# Designing a minibinder against THEM4

A histidine sits in a loop just ahead of two glycines, offering a polar ring beside a stretch with no side chains. It marks the binding site on our target, the acyl-coenzyme A thioesterase THEM4 from Planctomycetia.

Target sequence: MYQSTRQFAHPHCVVCGANSSGGLGIQFRPVSETAVEAIVQCDERWQGYPDMLHGGVICMMLDGVMTNCIFATGVTAVTADMNVRFLHPVASSGSITLKANISDSSSMLYYLEAELLQDGKTKARATARFVKRATKVDPTADRLKQR

Starting binder, 94 residues: RSPVLSLFADLGVDYRVYVDDKGKVTVVAPDPGNDNAVVVATASPADGDDDDDDGGEIDVNVTAVFKDDVNVDDLSRLFHFALILVFDFFYEYS

In silico complex, binder last:
């Protein structure tokens, strides 16, 4: 369910897409019905300032872990808004941990929280609202017209 | 000048950048093929006394216009493109 939802919705996503050549290649792991995690080895190509991760890359990673948290429920959604707070610089070497959870949801709207950790310390955190989108049903709309 | 930016070269998107007198940078990314704004990303110095124990350094806010007729994969890529750009300009003007 998670893997098929991700592959359908985000085939070319820079963060998690299987068809994104040269992307971040992050593999997320569901840890509960409402939470996912990833351990990521940093890459020098992701630098902003020397030896520090680019802030935009950090934001992409946070959006990615939140999005994949929703994919783990079998739902496709798009980010409506996101806030990211940067607390400390993130080193561009070694590993980081991404965590996300669904804090609230309704029929169409999902509230997400996420954090990036390095060396046991939260370096950035995010909140976001996502809006549910149609999934594999959309490709069948033309077949209904033929009937 | 981030190498990651090249991963978005196929989008062919014209963007607009605004910088205010307090160091806030705003990037507006349009819908591919027209001038309507799809994503608005901002990066600004954080107001450290209001929000947490450690005092944040940078606040980022992003909003996107909900569009049913645009592919989810393309929206995600445009969203991420705006995030890279806002930081490239934030670094330039900070």
């Amino acid at each position: 369910m998670y893997q098929s939802t991700r592959q359908f919705a985000h085939p070319h996503c820079v963060v998690c897409g299987a068809n994104s050549s040269g992307g971040l290649g992050i593999q997320f792991r569901p840890v509960s019905e409402t939470a996912v995690e990833a351990i990521v080895q940093c890459d020098e190509r992701w630098q902003g300032y020397p030896d520090m991760l680019h802030g935009g890359v950090i934001c992409m990673m946070l959006d990615g872990v939140m999005t994949n948290c929703i994919f783990a429920t079998g739902v496709t959604a798009v980010t409506a808004d996101m806030n990211v707070r940067f607390l400390h610089p993130v080193a561009s070497s070694g590993s980081i941990t991404l965590k996300a959870n669904i804090s609230d949801s309704s029929s169409m709207l999902y509230y997400l929280e996420a954090e990036l950790l390095q060396d046991g310390k939260t370096k950035a955190r995010a909140t976001a609202r996502f809006v549910k989108r149609a999934t594999k049903v959309d490709p069948t709309a033309d077949r209904l017209k033929q009937r | 000048r981030s190498p990651v930016l090249s991963l978005f070269a196929d989008l062919g998107v014209d963007y607009r950048v605004y910088v205010d007198d307090k160091g806030k940078v705003t990037v507006v990314a349009p819908d591919p093929g027209n001038d309507n704004a799809v994503v608005v990303a901002t990066a600004s110095p954080a107001d450290g006394d209001d929000d947490d124990d450690d005092g944040g350094e940078i606040d980022v806010n992003v909003t996107a216009v909900f569009k049913d007729d645009v592919n989810v994969d393309d929206l995600s890529r445009l969203f991420h493109f705006a995030l890279i750009l806002v930081f490239d300009f934030f670094y330039e003007y900070s």

All structures and binding effects here are computed predictions, not experimental measurements. Each design edits the best binder so far, called the parent.

## 1. Y91->E

Binder Y91, in helix 2, lies against target Y49 and H54 and hydrogen-bonds to the backbone of target G55. Seemingly, the Y91->E variant has higher predicted affinity than the parent.

E91 keeps only the Y49 contact, so the local contacts do not explain the gain. Perhaps a flexible, charged side chain suits this end of the helix. This design becomes the parent.

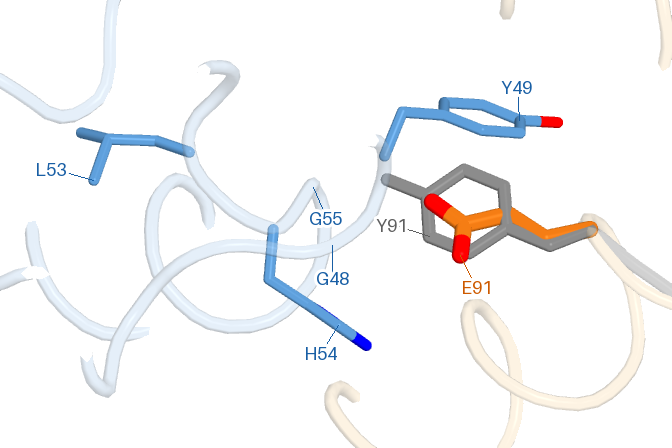
Y91->E near target Y49, H54 and G55, with the old side chain gray, the new one orange and target residues blue. In every panel, a dashed line is a polar contact in that particular model; some don't hold up in repeat predictions, and the text doesn't count them.

## 2. F66->M, F87->I, E91->A

Binder F66, in strand 4, touches target V78 and V131. In helix 2, F87 covers target H54, G55, G56 and F86, while E91 meets target Y49. With these edits, the binder ends up binding far worse in the model.

M66 loses V131, I87 loses F86, and A91 only grazes Y49. Strand 4 also loses backbone hydrogen bonds to the target. Thinner packing and poorer strand pairing may both contribute, but no edit is isolated. The parent stays.

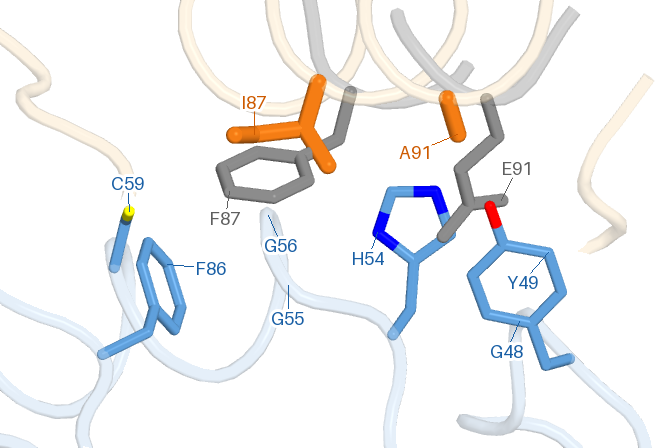
F87->I and E91->A near target Y49, H54, G55, G56 and F86.

## 3. F8->E

Binder F8, in helix 1, rests on target V14 and M60. The computed result for F8->E is much weaker binding.

The variant cannot be placed reliably on the target. A likely reason is the cost of burying a carboxylate against nonpolar side chains. F8 is kept.

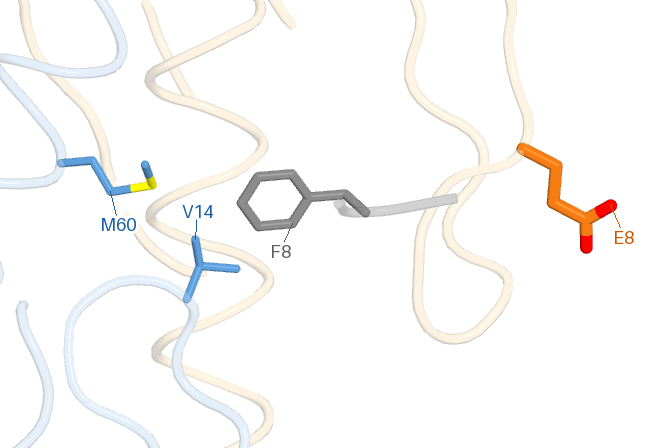
F8->E laid onto the parent's pose, beside target V14 and M60.

## 4. R77->F

Binder R77, in helix 2, leans on target H12. Modeling suggests that R77->F greatly loosens binding.

No trustworthy complex emerges, so the new contacts are unknown. A rigid, nonpolar ring may suit this histidine-bearing loop less well than flexible, polar arginine. The edit is dropped.

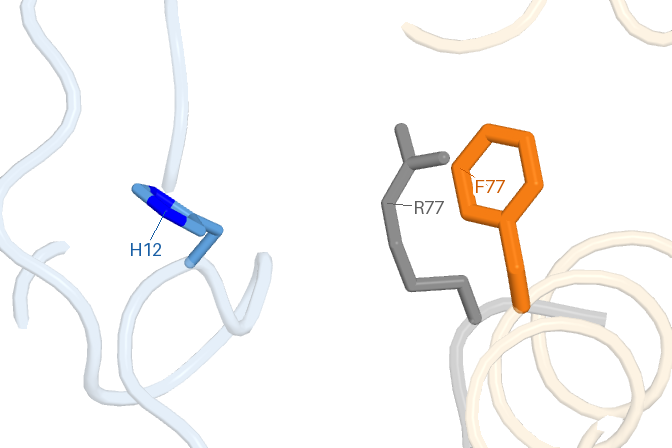
R77->F beside target H12.

## 5. D88->N

Binder D88, in helix 2, hydrogen-bonds to target H54, our opening histidine. Predicted affinity for D88->N is severely compromised.

N88 still makes that bond, although binder F87 loses contact with H54 and binder L75 with target V78. Since the amide is about the size of the carboxylate, the negative charge may matter beyond the hydrogen bond itself. D88 stays.

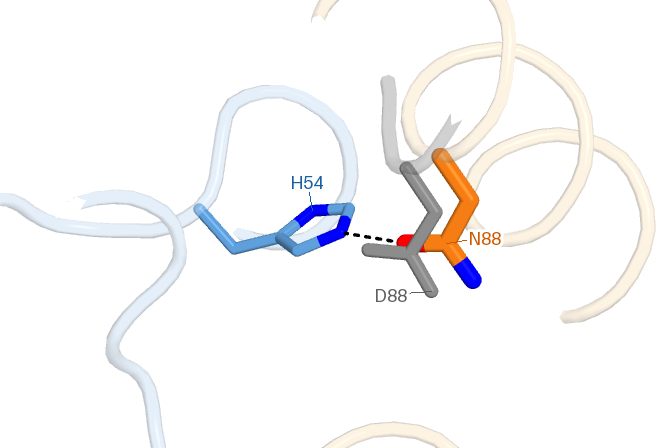
D88->N beside target H54.

## 6. F8->Y, D68->S, F87->D

Binder F8 contacts target V14 and M60, the backbone of binder loop residue D68 bonds to target R133, and F87 spans target H54, G55, G56 and F86. This variant's predicted affinity appears lower than the parent's.

Y8 and S68 preserve the old contacts. D87 gains hydrogen bonds to H54 and the G55 backbone but loses F86. Those bonds may not repay the cost of stripping water from a charge, though the other edits could also contribute. None is kept.

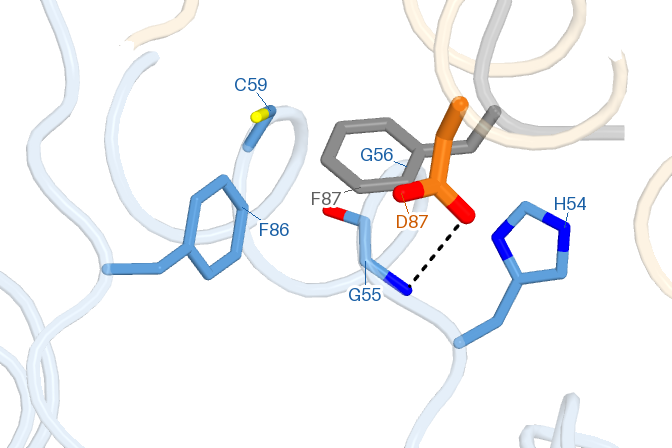
F87->D near target H54, G55, G56, C59 and F86.

## 7. I84->L

Binder I84, in helix 2, sits against target H54, G56 and V57. With I84->L, the binder is expected to bind about as well as before.

L84 exchanges H54 for target M60, plausibly an even trade between hydrophobic side chains of equal size. The parent keeps I84.

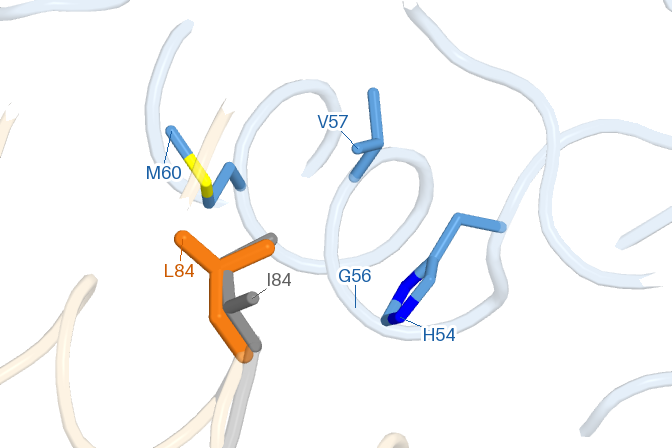
I84->L among target H54, G56, V57 and M60.

## 8. F66->M, F79->M, H80->L

Binder F66 touches target V78 and V131. In helix 2, F79 contacts target D63, T79 and M82, while H80 meets target M60 and hydrogen-bonds to D63. Computed binding for this combination is far weaker.

M66 makes no lasting contact, M79 retains only target T79, and L80 only M60. Leaving the D63 carboxylate without its histidine partner may be costly, as may the lost packing. F66->M also appears in design 2, but never alone. The parent stands.

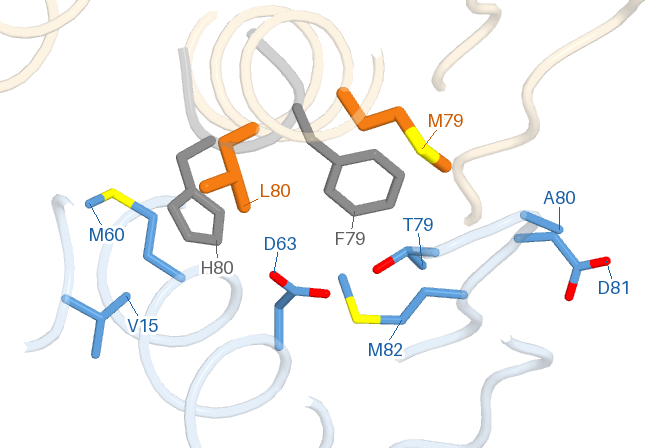
H80->L and F79->M near target M60, D63, T79 and M82.

## 9. I58->L, D73->E, F87->V

Binder I58, in strand 4, meets target F86 through backbone pairing and packing. D73, in helix 2, grips the target loop from A9 to H12, and F87 covers target H54, G55, G56 and F86. The modeled complex suggests that these edits leave binding essentially unchanged.

L58 keeps its contacts. E73 gives up bonds to A9 and the H12 side chain but reaches the backbone of target C13. V87 loses F86, which suggests that this loss alone does not explain designs 2 and 6. The edits are not carried forward.

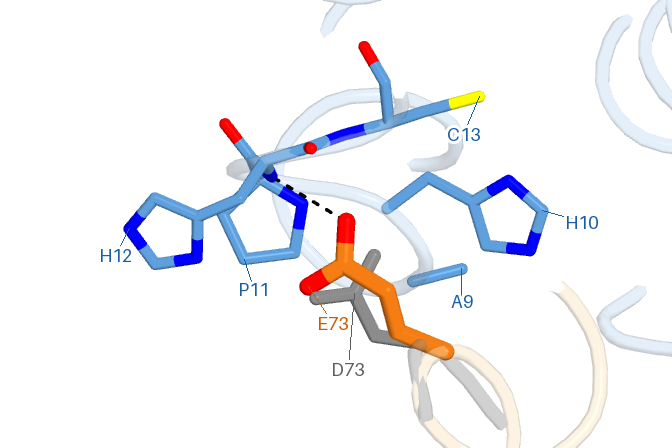
D73->E beside target A9, H10, P11, H12 and C13.

## 10. V4->I, D68->W, E91->V

Binder V4, in helix 1, touches target W46 and V57. The D68 backbone bonds to target R133, and E91 rests on target Y49. Predicted affinity for this combination is compromised.

I4 keeps its neighbors, W68 merely brushes R133, and V91 makes a backbone hydrogen bond to Y49. Binder I58 loses its backbone pairing with target F86. The lost bonds may account for the decline, though the edits cannot be separated. All are discarded.

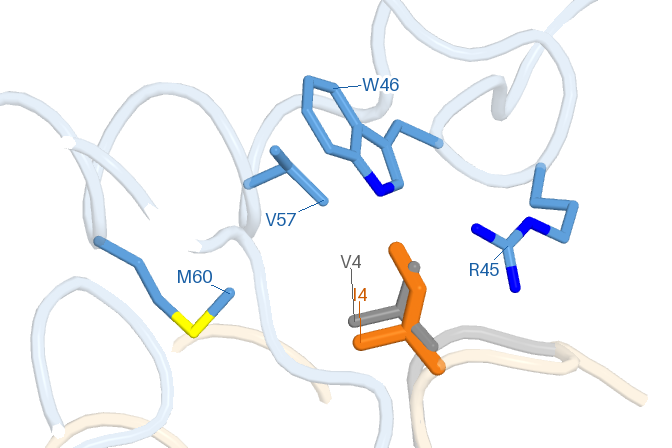
V4->I near target R45, W46, V57 and M60.

## 11. V4->K, I58->V, I84->V

Binder V4 contacts target W46 and V57, I58 pairs with target F86, and I84 lies on target H54, G56 and V57. Seemingly, this variant's modeled affinity is far below the parent's.

Its placement is too uncertain to read contacts from. Adding a charge at a hydrophobic patch while shortening two packing side chains could together undermine the interface. The parent is retained.

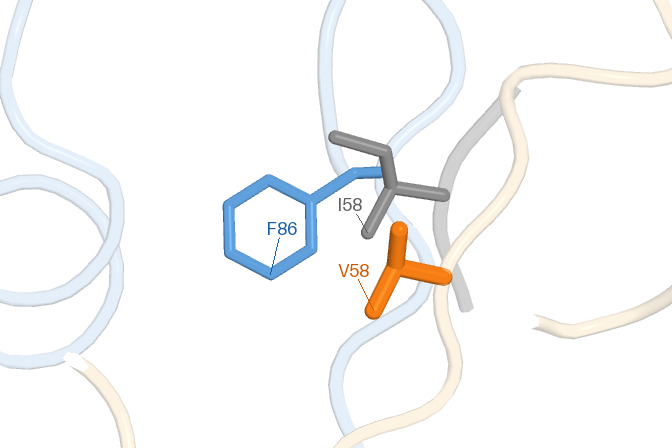
I58->V beside target F86.

## 12. L75->A

Binder L75, in helix 2, touches target V78. As for L75->A, the binder ends up with about the same predicted binding.

A75 scarcely reaches V78, and some helix 1 contacts rearrange. The leucine probably adds little, perhaps because binder F66 also covers V78. L75 remains in the parent.

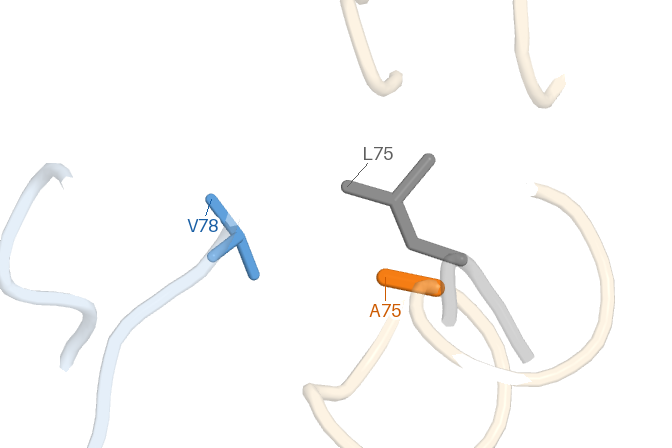
L75->A beside target V78.

## 13. V4->L, F79->L, L83->A

Binder V4 meets target W46 and V57. In helix 2, F79 contacts target D63, T79 and M82, and L83 contacts target C59 and M82. The computed result is tighter binding.

L4 additionally reaches target H54, L79 keeps D63 and T79 but loses M82, and A83 only skims target G56 and C59. Fuller packing from helix 1, less crowding under helix 2, or both could explain the gain. All three edits enter the new parent.

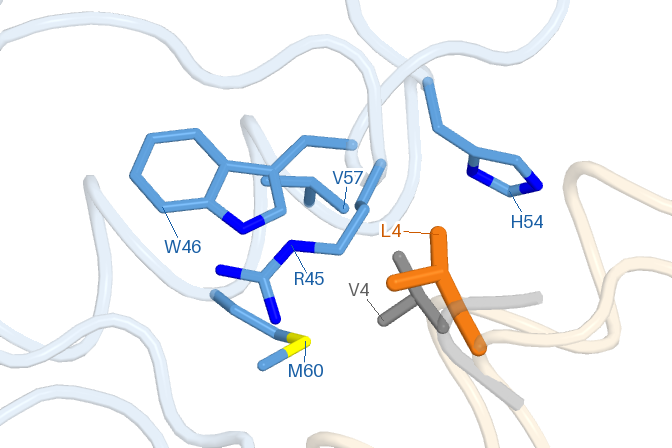
V4->L near target W46, H54 and V57.

## 14. V62->R

Binder V62, in strand 4, pairs with the backbone of target M82 and also packs against that residue. Modeling suggests that V62->R sharply loosens binding.

No dependable bound arrangement is found. A long, charged side chain probably fits poorly against the methionine and may disrupt strand pairing. V62 stays.

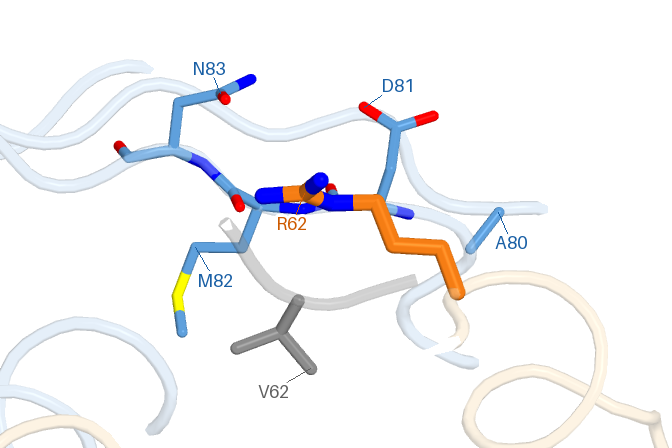
V62->R laid onto the parent's pose, beside target A80, D81, M82 and N83.

## 15. R77->Y

Binder R77 still rests against target H12. Predicted affinity for R77->Y is compromised.

Y77 contacts target V14 instead, and binder S76 loses target H10. Together with design 4, this suggests that aromatic rings substitute poorly for arginine here. The edit is dropped.

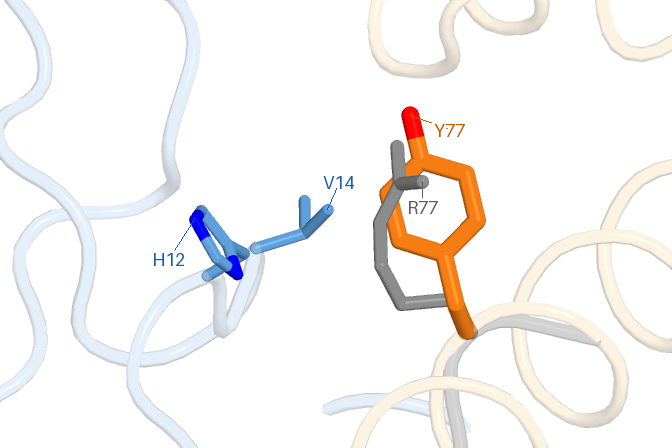
R77->Y near target H12 and V14.

## What this target wants

The best binder is design 13, carrying V4->L, F79->L, L83->A and Y91->E. It is predicted to bind far better than the start, with a confidently modeled interface.

Final sequence: RSPLLSLFADLGVDYRVYVDDKGKVTVVAPDPGNDNAVVVATASPADGDDDDDDGGEIDVNVTAVFKDDVNVDDLSRLLHFAAILVFDFFEEYS

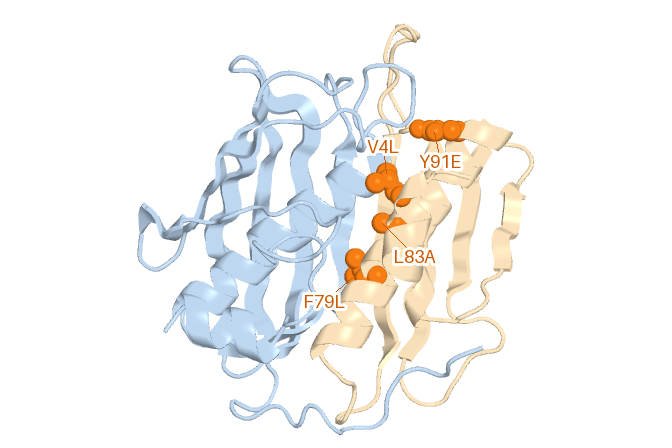
The final complex, with the target pale blue, the binder pale orange and side chains that differ from the start as orange spheres.

The predictions favor a binder whose strand 4 pairs with the target backbone from A80 to F86, with nonpolar side chains at binder positions 58, 60, 62 and 66. In helix 1, they favor hydrophobic L4 against target W46 and V57, and F8 against target V14 and M60.

Along helix 2, the favored design matches polar groups: binder D73 and R77 at target H12, H80 at target D63, and a carboxylate at 88 for target H54. Glutamate is preferred to tyrosine at binder position 91. The helix's nonpolar positions are more forgiving: 75 accepts alanine, 84 accepts leucine, and 79, 83 and 87 accept smaller aliphatic residues in certain combinations.

The predictions most clearly disfavor glutamate at binder position 8, arginine at 62, aromatic rings at 77, and a neutral amide in place of the acid at 88.